# Mutating a minibinder against a Mycoplasmopsis DUF1934 protein

The target was a DUF1934 domain-containing protein from Mycoplasmopsis, and the sequence used may represent just one domain of it.

Target sequence: MKIRFTSIQDHKIKNQEPKIVSFEADAEYDLFLDDEDPKQLQYHTYHFKEPSIGESNRIEINSERVNIFTGMSTLTMLKGQKAPNSFVKVDGTQFFLKPFLHEVVIEGNIKKFKYELFGPKDDLIGEFNVSIEELE

The site combined a largely hydrophobic patch of strands, including V88, V90, F95 and I125, with more polar loops around H11 to Q16 and G119 to L124. The binder was a 77-residue protein with three helices.

Starting binder: RSAVYTALFFLLNQGFPDENSDEYIEIAKEDVEEVKREGDPEEARQLYKLFKYMYKNFDMPDDSRETLAELIDELAQ

Co-folded model of the target and the binder:
């Protein structure tokens, strides 16, 4: 299917406006059930390549959780709390993060979520608003 | 917010936008000053790795690239 991916990224850096990343991509869509998830919620799963560099992105979305996997990052989020075990890997070094998922909206062909990222010392690093729109 | 994690977010967002390259370089200078002032060698090493990655993989104006190279050299001791 075709999707429109949009991410509004506010790094909370003085004199910097939020960045907007938006593109269309061909995505593999699937419903996925993680058998080890205690709540047994199904994920809306999107797998696509970023058009400019071809890097794979996997995004898994349900009403309580969002997971994002890229070549460099693993973000695992849980609504309403700072979640453990998220990181970015740069040349073999892991930088741990604590995402906080605020809201998830699942309405037909549109999935949206909003989260914050915190560092290991609970310092706020950025706020992110993501939208996936199914075009076909 | 720590200097390392400020640099990490610029890296993740490919944070040398053409329109704001000068502002990013000012932030990078502040990051180096903070790390040197704090005196934590692990943070200096982490910031060095991030700046080297950006230098190798990001497009940026020549002035910004030269300044980033100088900052990398400062972090290398």
């Amino acid at each position: 299917m075709k999707i429109r991916f949009t991410s509004i990224q506010d790094h909370k850096i003085k004199n910097q406006e939020p960045k907007i990343v938006s593109f269309e991509a061909d995505a593999e869509y699937d419903l996925f059930l993680d058998d080890e998830d205690p709540k047994q919620l199904q994920y809306h799963t999107y797998h696509f390549k970023e058009p400019s560099i071809g890097e794979s992105n996997r995004i898994e979305i349900n009403s309580e959780r969002v997971n994002i996997f890229t070549g460099m990052s693993t973000l695992t989020m849980l609504k309403g709390q700072k979640a453990p075990n998220s990181f970015v890997k740069v040349d073999g070094t892991q930088f741990f993060l604590k995402p906080f998922l605020h809201e998830v909206v699942i309405e037909g062909n549109i999935k949206k979520f909003k989260y914050e990222l915190f560092g290991p010392k609970d310092d706020l690093i950025g706020e992110f608003n993501v939208s996936i729109e199914e075009l076909e | 917010r720590s200097a390392v994690y400020t640099a990490l977010f610029f890296l993740l967002n490919q944070g040398f936008p053409d329109e704001n390259s000068d502002e990013y370089i000012e932030i990078a200078k502040e990051d180096v000053e903070e790390v040197k002032r704090e005196g934590d060698p692990e943070e200096a090493r982490q910031l060095y790795k991030l700046f080297k990655y950006m230098y190798k993989n990001f497009d940026m104006p020549d002035d910004s690239r030269e300044t980033l190279a100088e900052l990398i050299d400062e972090l290398a001791q």

Helix 1 lay across the strands and reached the target's H11 loop, helix 2 touched that loop, and helix 3 sat against the target's V90 and F95. Every mutation below was made in the binder, and each mutant was compared with the best design so far. All structures and rankings were computed, and none was tested in the lab.

## F16L and L50K

F16, in a binder loop, had no steady contact with the target, while L50 in helix 3 packed against the target's V90 and F95. The mutant ranked far lower and could not be placed on the target with confidence. Burying a charged lysine against hydrophobic side chains was a plausible cause, though F16L may have contributed.

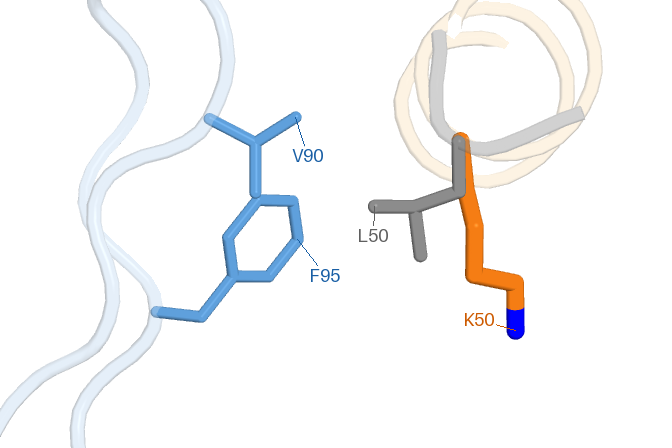
L50K beside target V90 and F95, with the mutant laid onto the earlier pose; close-ups show old side chains in gray, new ones in orange and target residues in blue. Only one of the repeated predictions is pictured each time, with dashes for its possible hydrogen bonds; the discussion ignores those that don't recur across predictions.

## N13S and G15E

N13 in helix 1 hydrogen-bonded to the target's Q9 and H11 and made a backbone hydrogen bond with its K19, which the binder's loop residue G15 only grazed. The ranking hardly moved. S13 kept contact with target Q9, and E15 formed a salt bridge with target K19, so new polar contacts may simply have offset the lost ones.

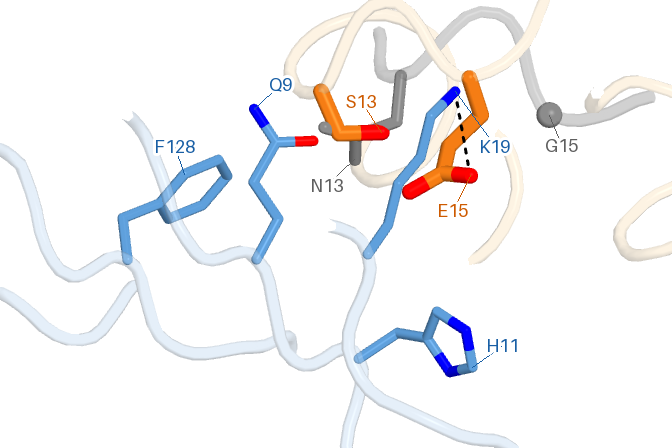
N13S and G15E with target Q9, H11, K19 and F128.

## P17M and I27Y

The loop residue P17 had no stable partner on the target, and I27 in helix 2 rested on the target's I13. This pair ranked about level with the starting design. M17 found no partner either. Y27 kept the packing and added a hydrogen bond to target Q16, but binder N13 lost its bond to target K19.

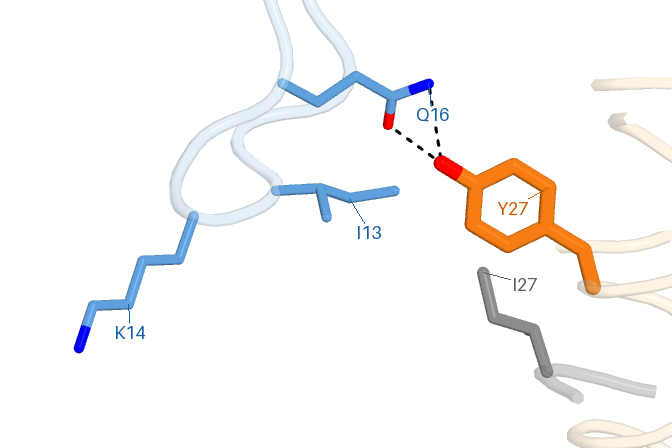
I27Y with target I13, K14 and Q16.

## N20S

N20, in helix 2, made no lasting contact with the target. Serine left the ranking essentially unchanged. It brushed the target's K19, while binder N13 again lost its bond to that residue.

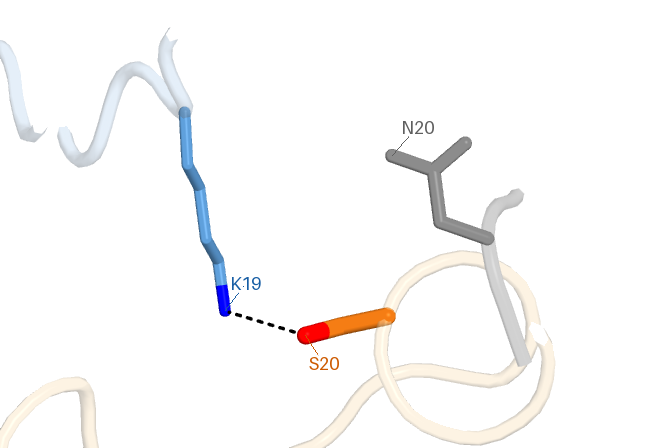
N20S near target K19, with the old binder laid onto the new pose.

## L50F

This mutation enlarged the helix 3 leucine that packed on the target's V90 and F95. It ranked lower, with no reliable pose. Phenylalanine is hydrophobic too, so the position probably depended on size and shape as well, with a rigid ring fitting less easily than leucine.

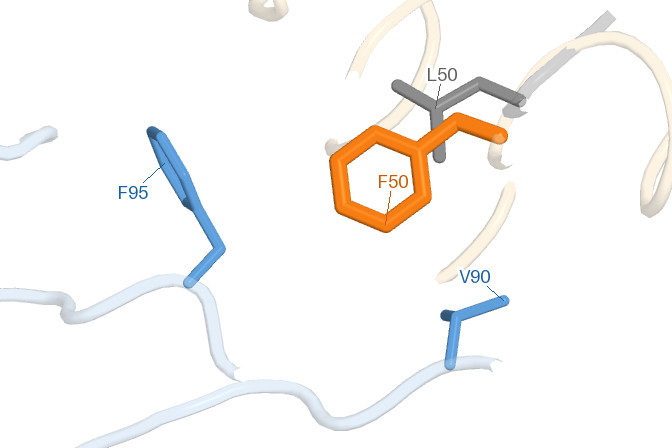
L50F with target V90 and F95.

## R1L

The binder's N-terminal R1 hydrogen-bonded to the backbone of target H11, K12, L124 and I125, and packed against I125. Leucine ranked lower, and its placement was uncertain. Its side chain cannot donate hydrogen bonds, so the starting design may have lost a tether between those target segments.

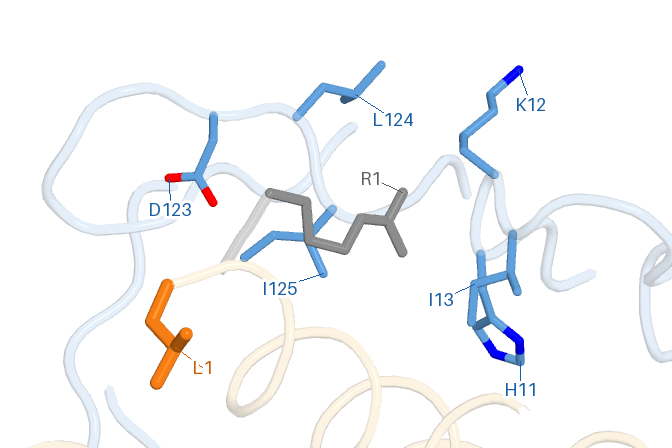
R1L, laid onto the earlier pose, with target H11, K12, I13, D123, L124 and I125.

## K49V

K49 in helix 3 made a hydrogen bond to the target's T93. The valine mutant ranked higher and became the best design so far. V49 packed on target V90, while binder I27 lost touch with target I13. A compact nonpolar side chain probably suited the edge of the hydrophobic patch better than a long, charged one.

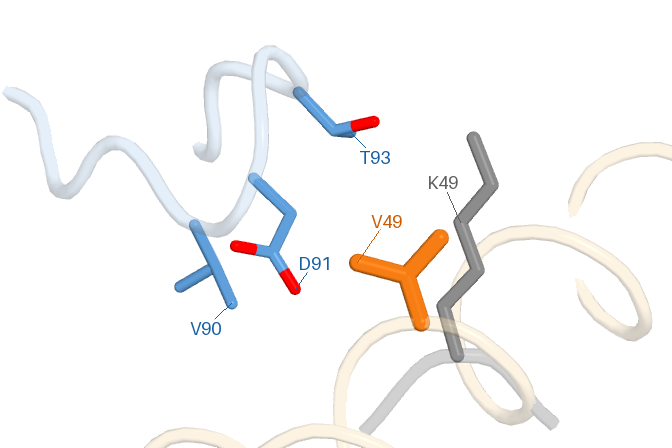
K49V with target V90, D91 and T93.

## K36L

K36 in helix 2 had no steady target contact. Leucine ranked much the same and did not engage the target either. Binder N13 lost its hydrogen bond to target H11, and V49 its packing on target V90, a caution against explaining a ranking by any single contact.

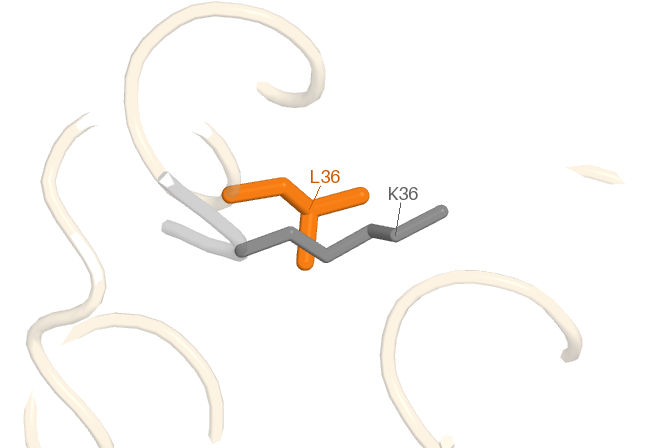
K36L, with no target residue close enough to draw.

## R1M

In the K49V design, R1 hydrogen-bonded to the backbone of target H11 and I125. With methionine there, the ranking held steady. M1 packed against target I125, so the arginine's hydrogen bonds were dispensable here. A long, flexible side chain may have substituted better than branched leucine, but the two were tested in different designs.

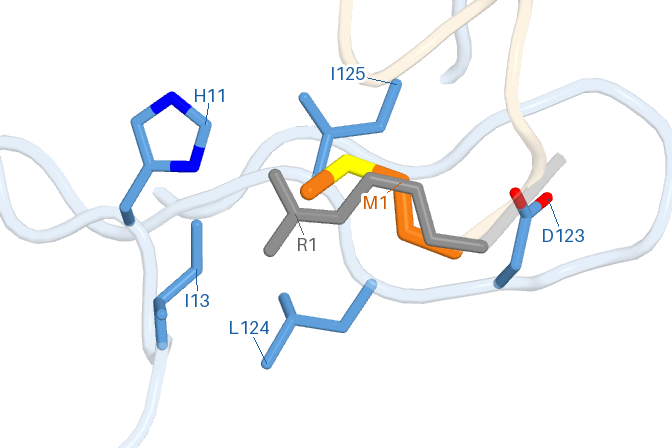
R1M with target H11, I13, D123, L124 and I125.

## F9R

F9 in helix 1 packed against the target's H11, I125 and F128. Arginine ranked far higher, and the mutation was carried forward alongside K49V.

R9 still packed on target H11 and I125, and it also hydrogen-bonded to the backbone of H11 and K12. The pose shifted: binder F10 and N13 now leaned on target I13, and binder L12 on target H11, while binder L11 left target M72 and N13 lost its hydrogen bond to H11. Arginine probably suited this boundary between strand and loop because its aliphatic stem can pack while its tip donates hydrogen bonds to backbone carbonyls.

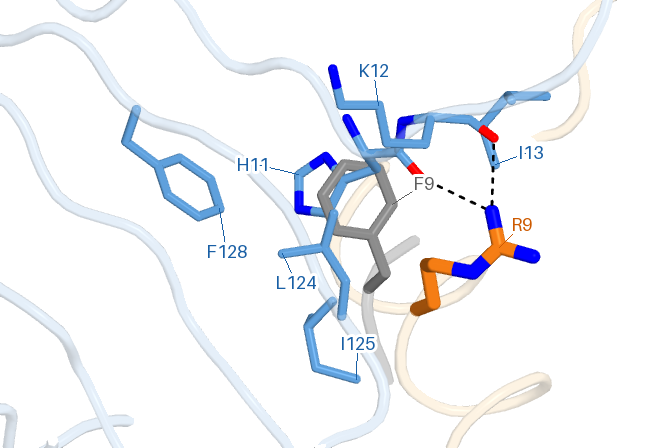
F9R with target H11, K12, I13, L124, I125 and F128.

## L12Y and N13H

Both positions were in helix 1. L12 packed on the target's H11 and V88, while N13 packed on target H11 and I13 and hydrogen-bonded to Q16 and K19. Together the mutations ranked far lower.

Y12 reached target V88, L97, L117 and I125 and hydrogen-bonded to S73, while H13 lost the bond to target Q16. Binder Y5 also stopped packing on target F95, and R9 on target H11. The larger residues may have pried helix 1 out of its seat despite the new contacts, though neither was tested alone.

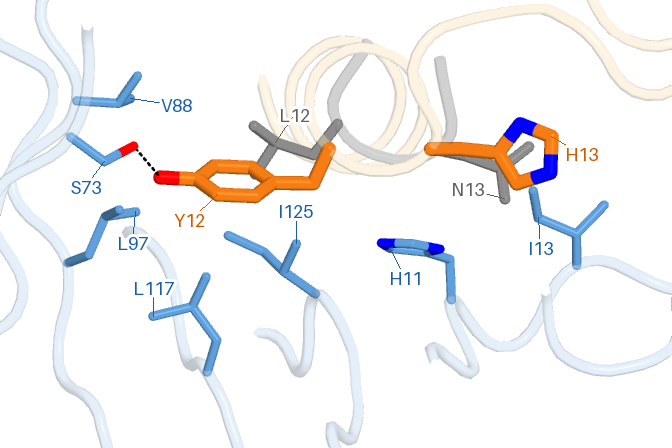
L12Y and N13H with target H11, I13, S73, V88, L97, L117 and I125.

## S2D and F10Y

S2, near the binder's N-terminus, lightly touched the target's D123, and F10 in helix 1 packed on target I13. The double mutant ranked higher, and both mutations joined the best design so far. D2 formed a salt bridge with target K121, Y10 stayed on target I13, and binder L12 gained a backbone hydrogen bond with target H11. The charge pairing was an appealing explanation, but the two effects were not separated.

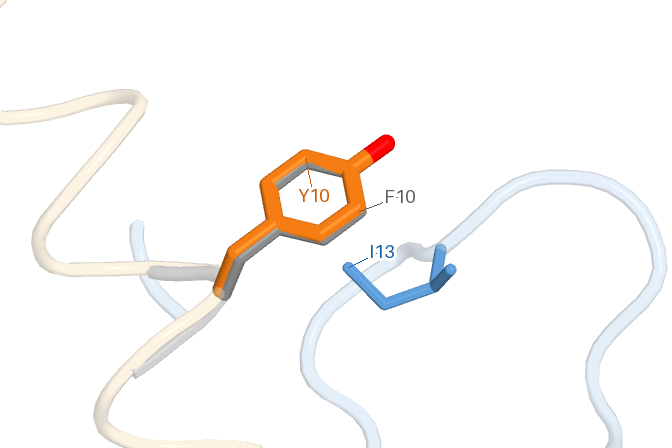
F10Y with target I13.

## V32A and K56R

Neither V32 in helix 2 nor K56 in helix 3 held a steady contact with the target. The mutant ranked neither higher nor lower. Salt bridges appeared between R56 and target D91, and between binder E43 and target K121. However, binder D2 came close to the like-charged target D123, and L12 lost its backbone hydrogen bond, so gains and losses may have cancelled.

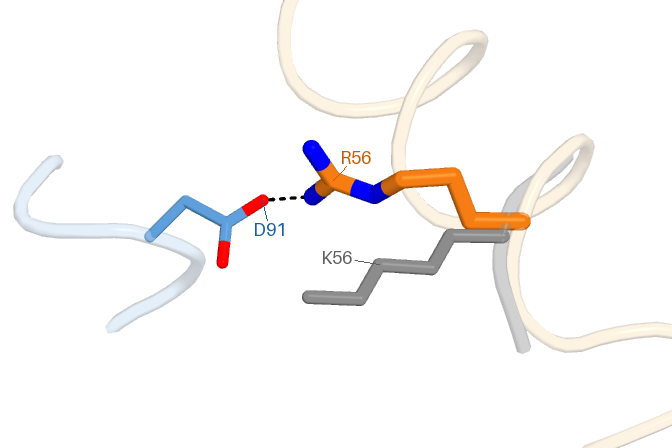
K56R with target D91.

## Y5W and Q46W

Y5 in helix 1 packed against target F95, F96, G119, P120 and I125 and hydrogen-bonded to the backbone of F96. Q46 in helix 3 also lay on target F95. The two tryptophans ranked far lower, leaving no dependable pose. They may have overcrowded the space around F95, and W5 lacked tyrosine's hydroxyl, but either mutation could have been responsible.

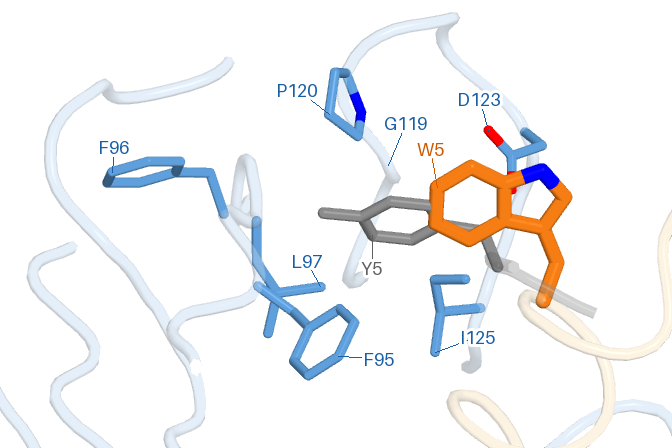
Y5W, laid onto the earlier pose, with target F95, F96, L97, G119, P120, D123 and I125.

## E23Q

E23 in helix 2 made only glancing contact with the target's K14. Glutamine produced no real change in rank. Q23 hydrogen-bonded to the backbone of K14, and binder Y5 picked up target L97. A hydrogen bond at the rim may have been worth little because water can serve just as well.

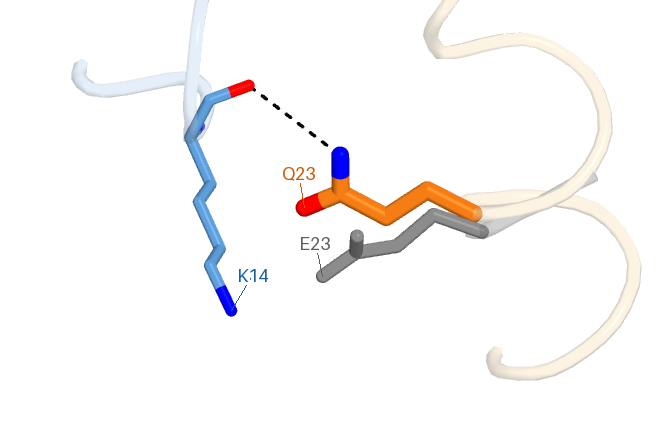
E23Q with target K14.

## Y10V

Y10 in helix 1 packed on the target's I13. Valine ranked on a par with it, despite making no steady target contact. An aromatic ring was therefore not needed here, which hinted, without proving it, that S2D had driven the earlier gain.

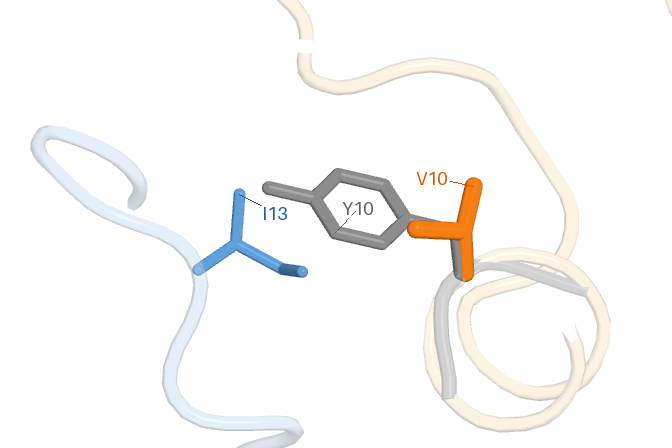
Y10V with target I13.

## N20H

By now, N20 in helix 2 packed on the target's I13 and hydrogen-bonded to the backbone of its K14. The histidine mutant ranked about the same. H20 kept neither contact, suggesting that this edge of the interface contributed little.

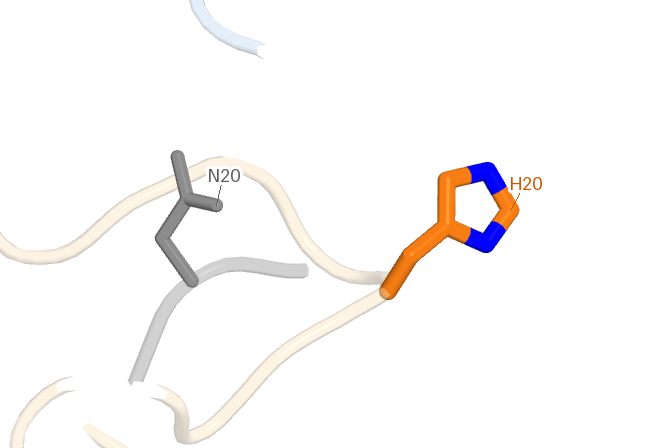
N20H, with the old binder laid onto the new pose and no target residue close enough to draw.

## K52R

K52 in helix 3 had no consistent contact with the target. Swapping one positive side chain for another left the ranking where it was. R52 did not engage the target, and binder L12's backbone hydrogen bond to target H11 disappeared at no evident cost.

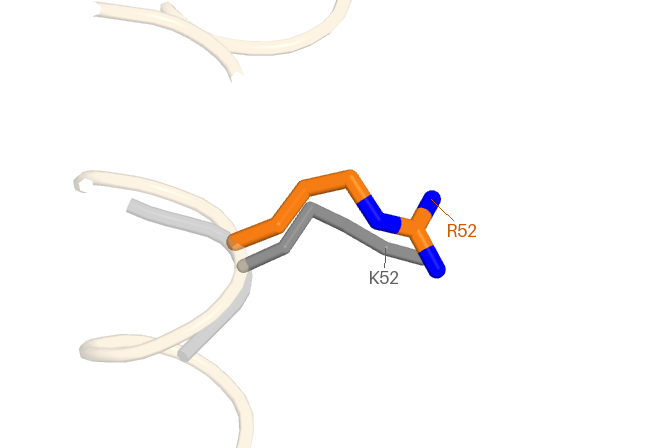
K52R, with no target residue close enough to draw.

## The final design

The best design overall carried S2D, F9R, F10Y and K49V. It ranked far higher than the starting binder, and its predicted interface was confident.

Final binder: RDAVYTALRYLLNQGFPDENSDEYIEIAKEDVEEVKREGDPEEARQLYVLFKYMYKNFDMPDDSRETLAELIDELAQ

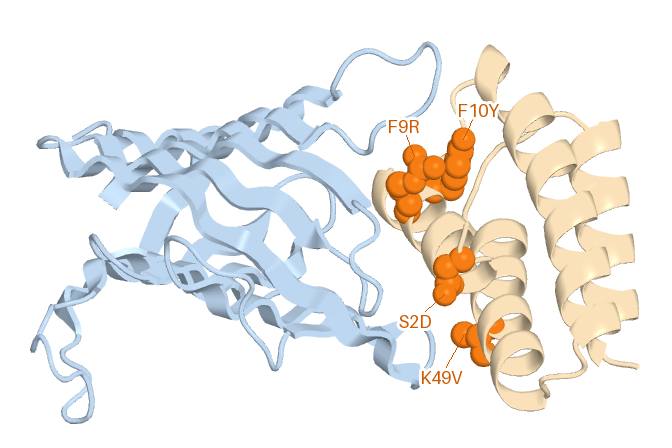
The final complex, with the target in pale blue, the binder in pale orange and the side chains that differ from the start as orange spheres.

## What this target wants from a binder

The predictions favored nonpolar cover for the target's strands. Binder V4, L8 and L11 in helix 1, with V49, L50 and Y53 in helix 3, covered the patch formed by target V88, V90 and F95. Valine was preferred to lysine at binder position 49, and leucine to phenylalanine at 50. Binder Y5 combined broad packing with a hydrogen bond to the backbone of target F96.

Toward the loops, the predictions favored side chains with polar ends. The clearest case was arginine at binder position 9, which packed on target I125 while bonding to the backbone of H11 and K12. An aspartate at binder position 2, facing target K121, probably helped too. Binder positions 10, 20 and 23 tolerated change, and extra salt bridges at the rim did not reliably raise the ranking.

The main thing to avoid was added bulk in the center, at binder position 50 and in the pairs 5 and 46 or 12 and 13. A charge at position 50 was also suspect, although, like those pairs, it was only tested as part of a double mutant.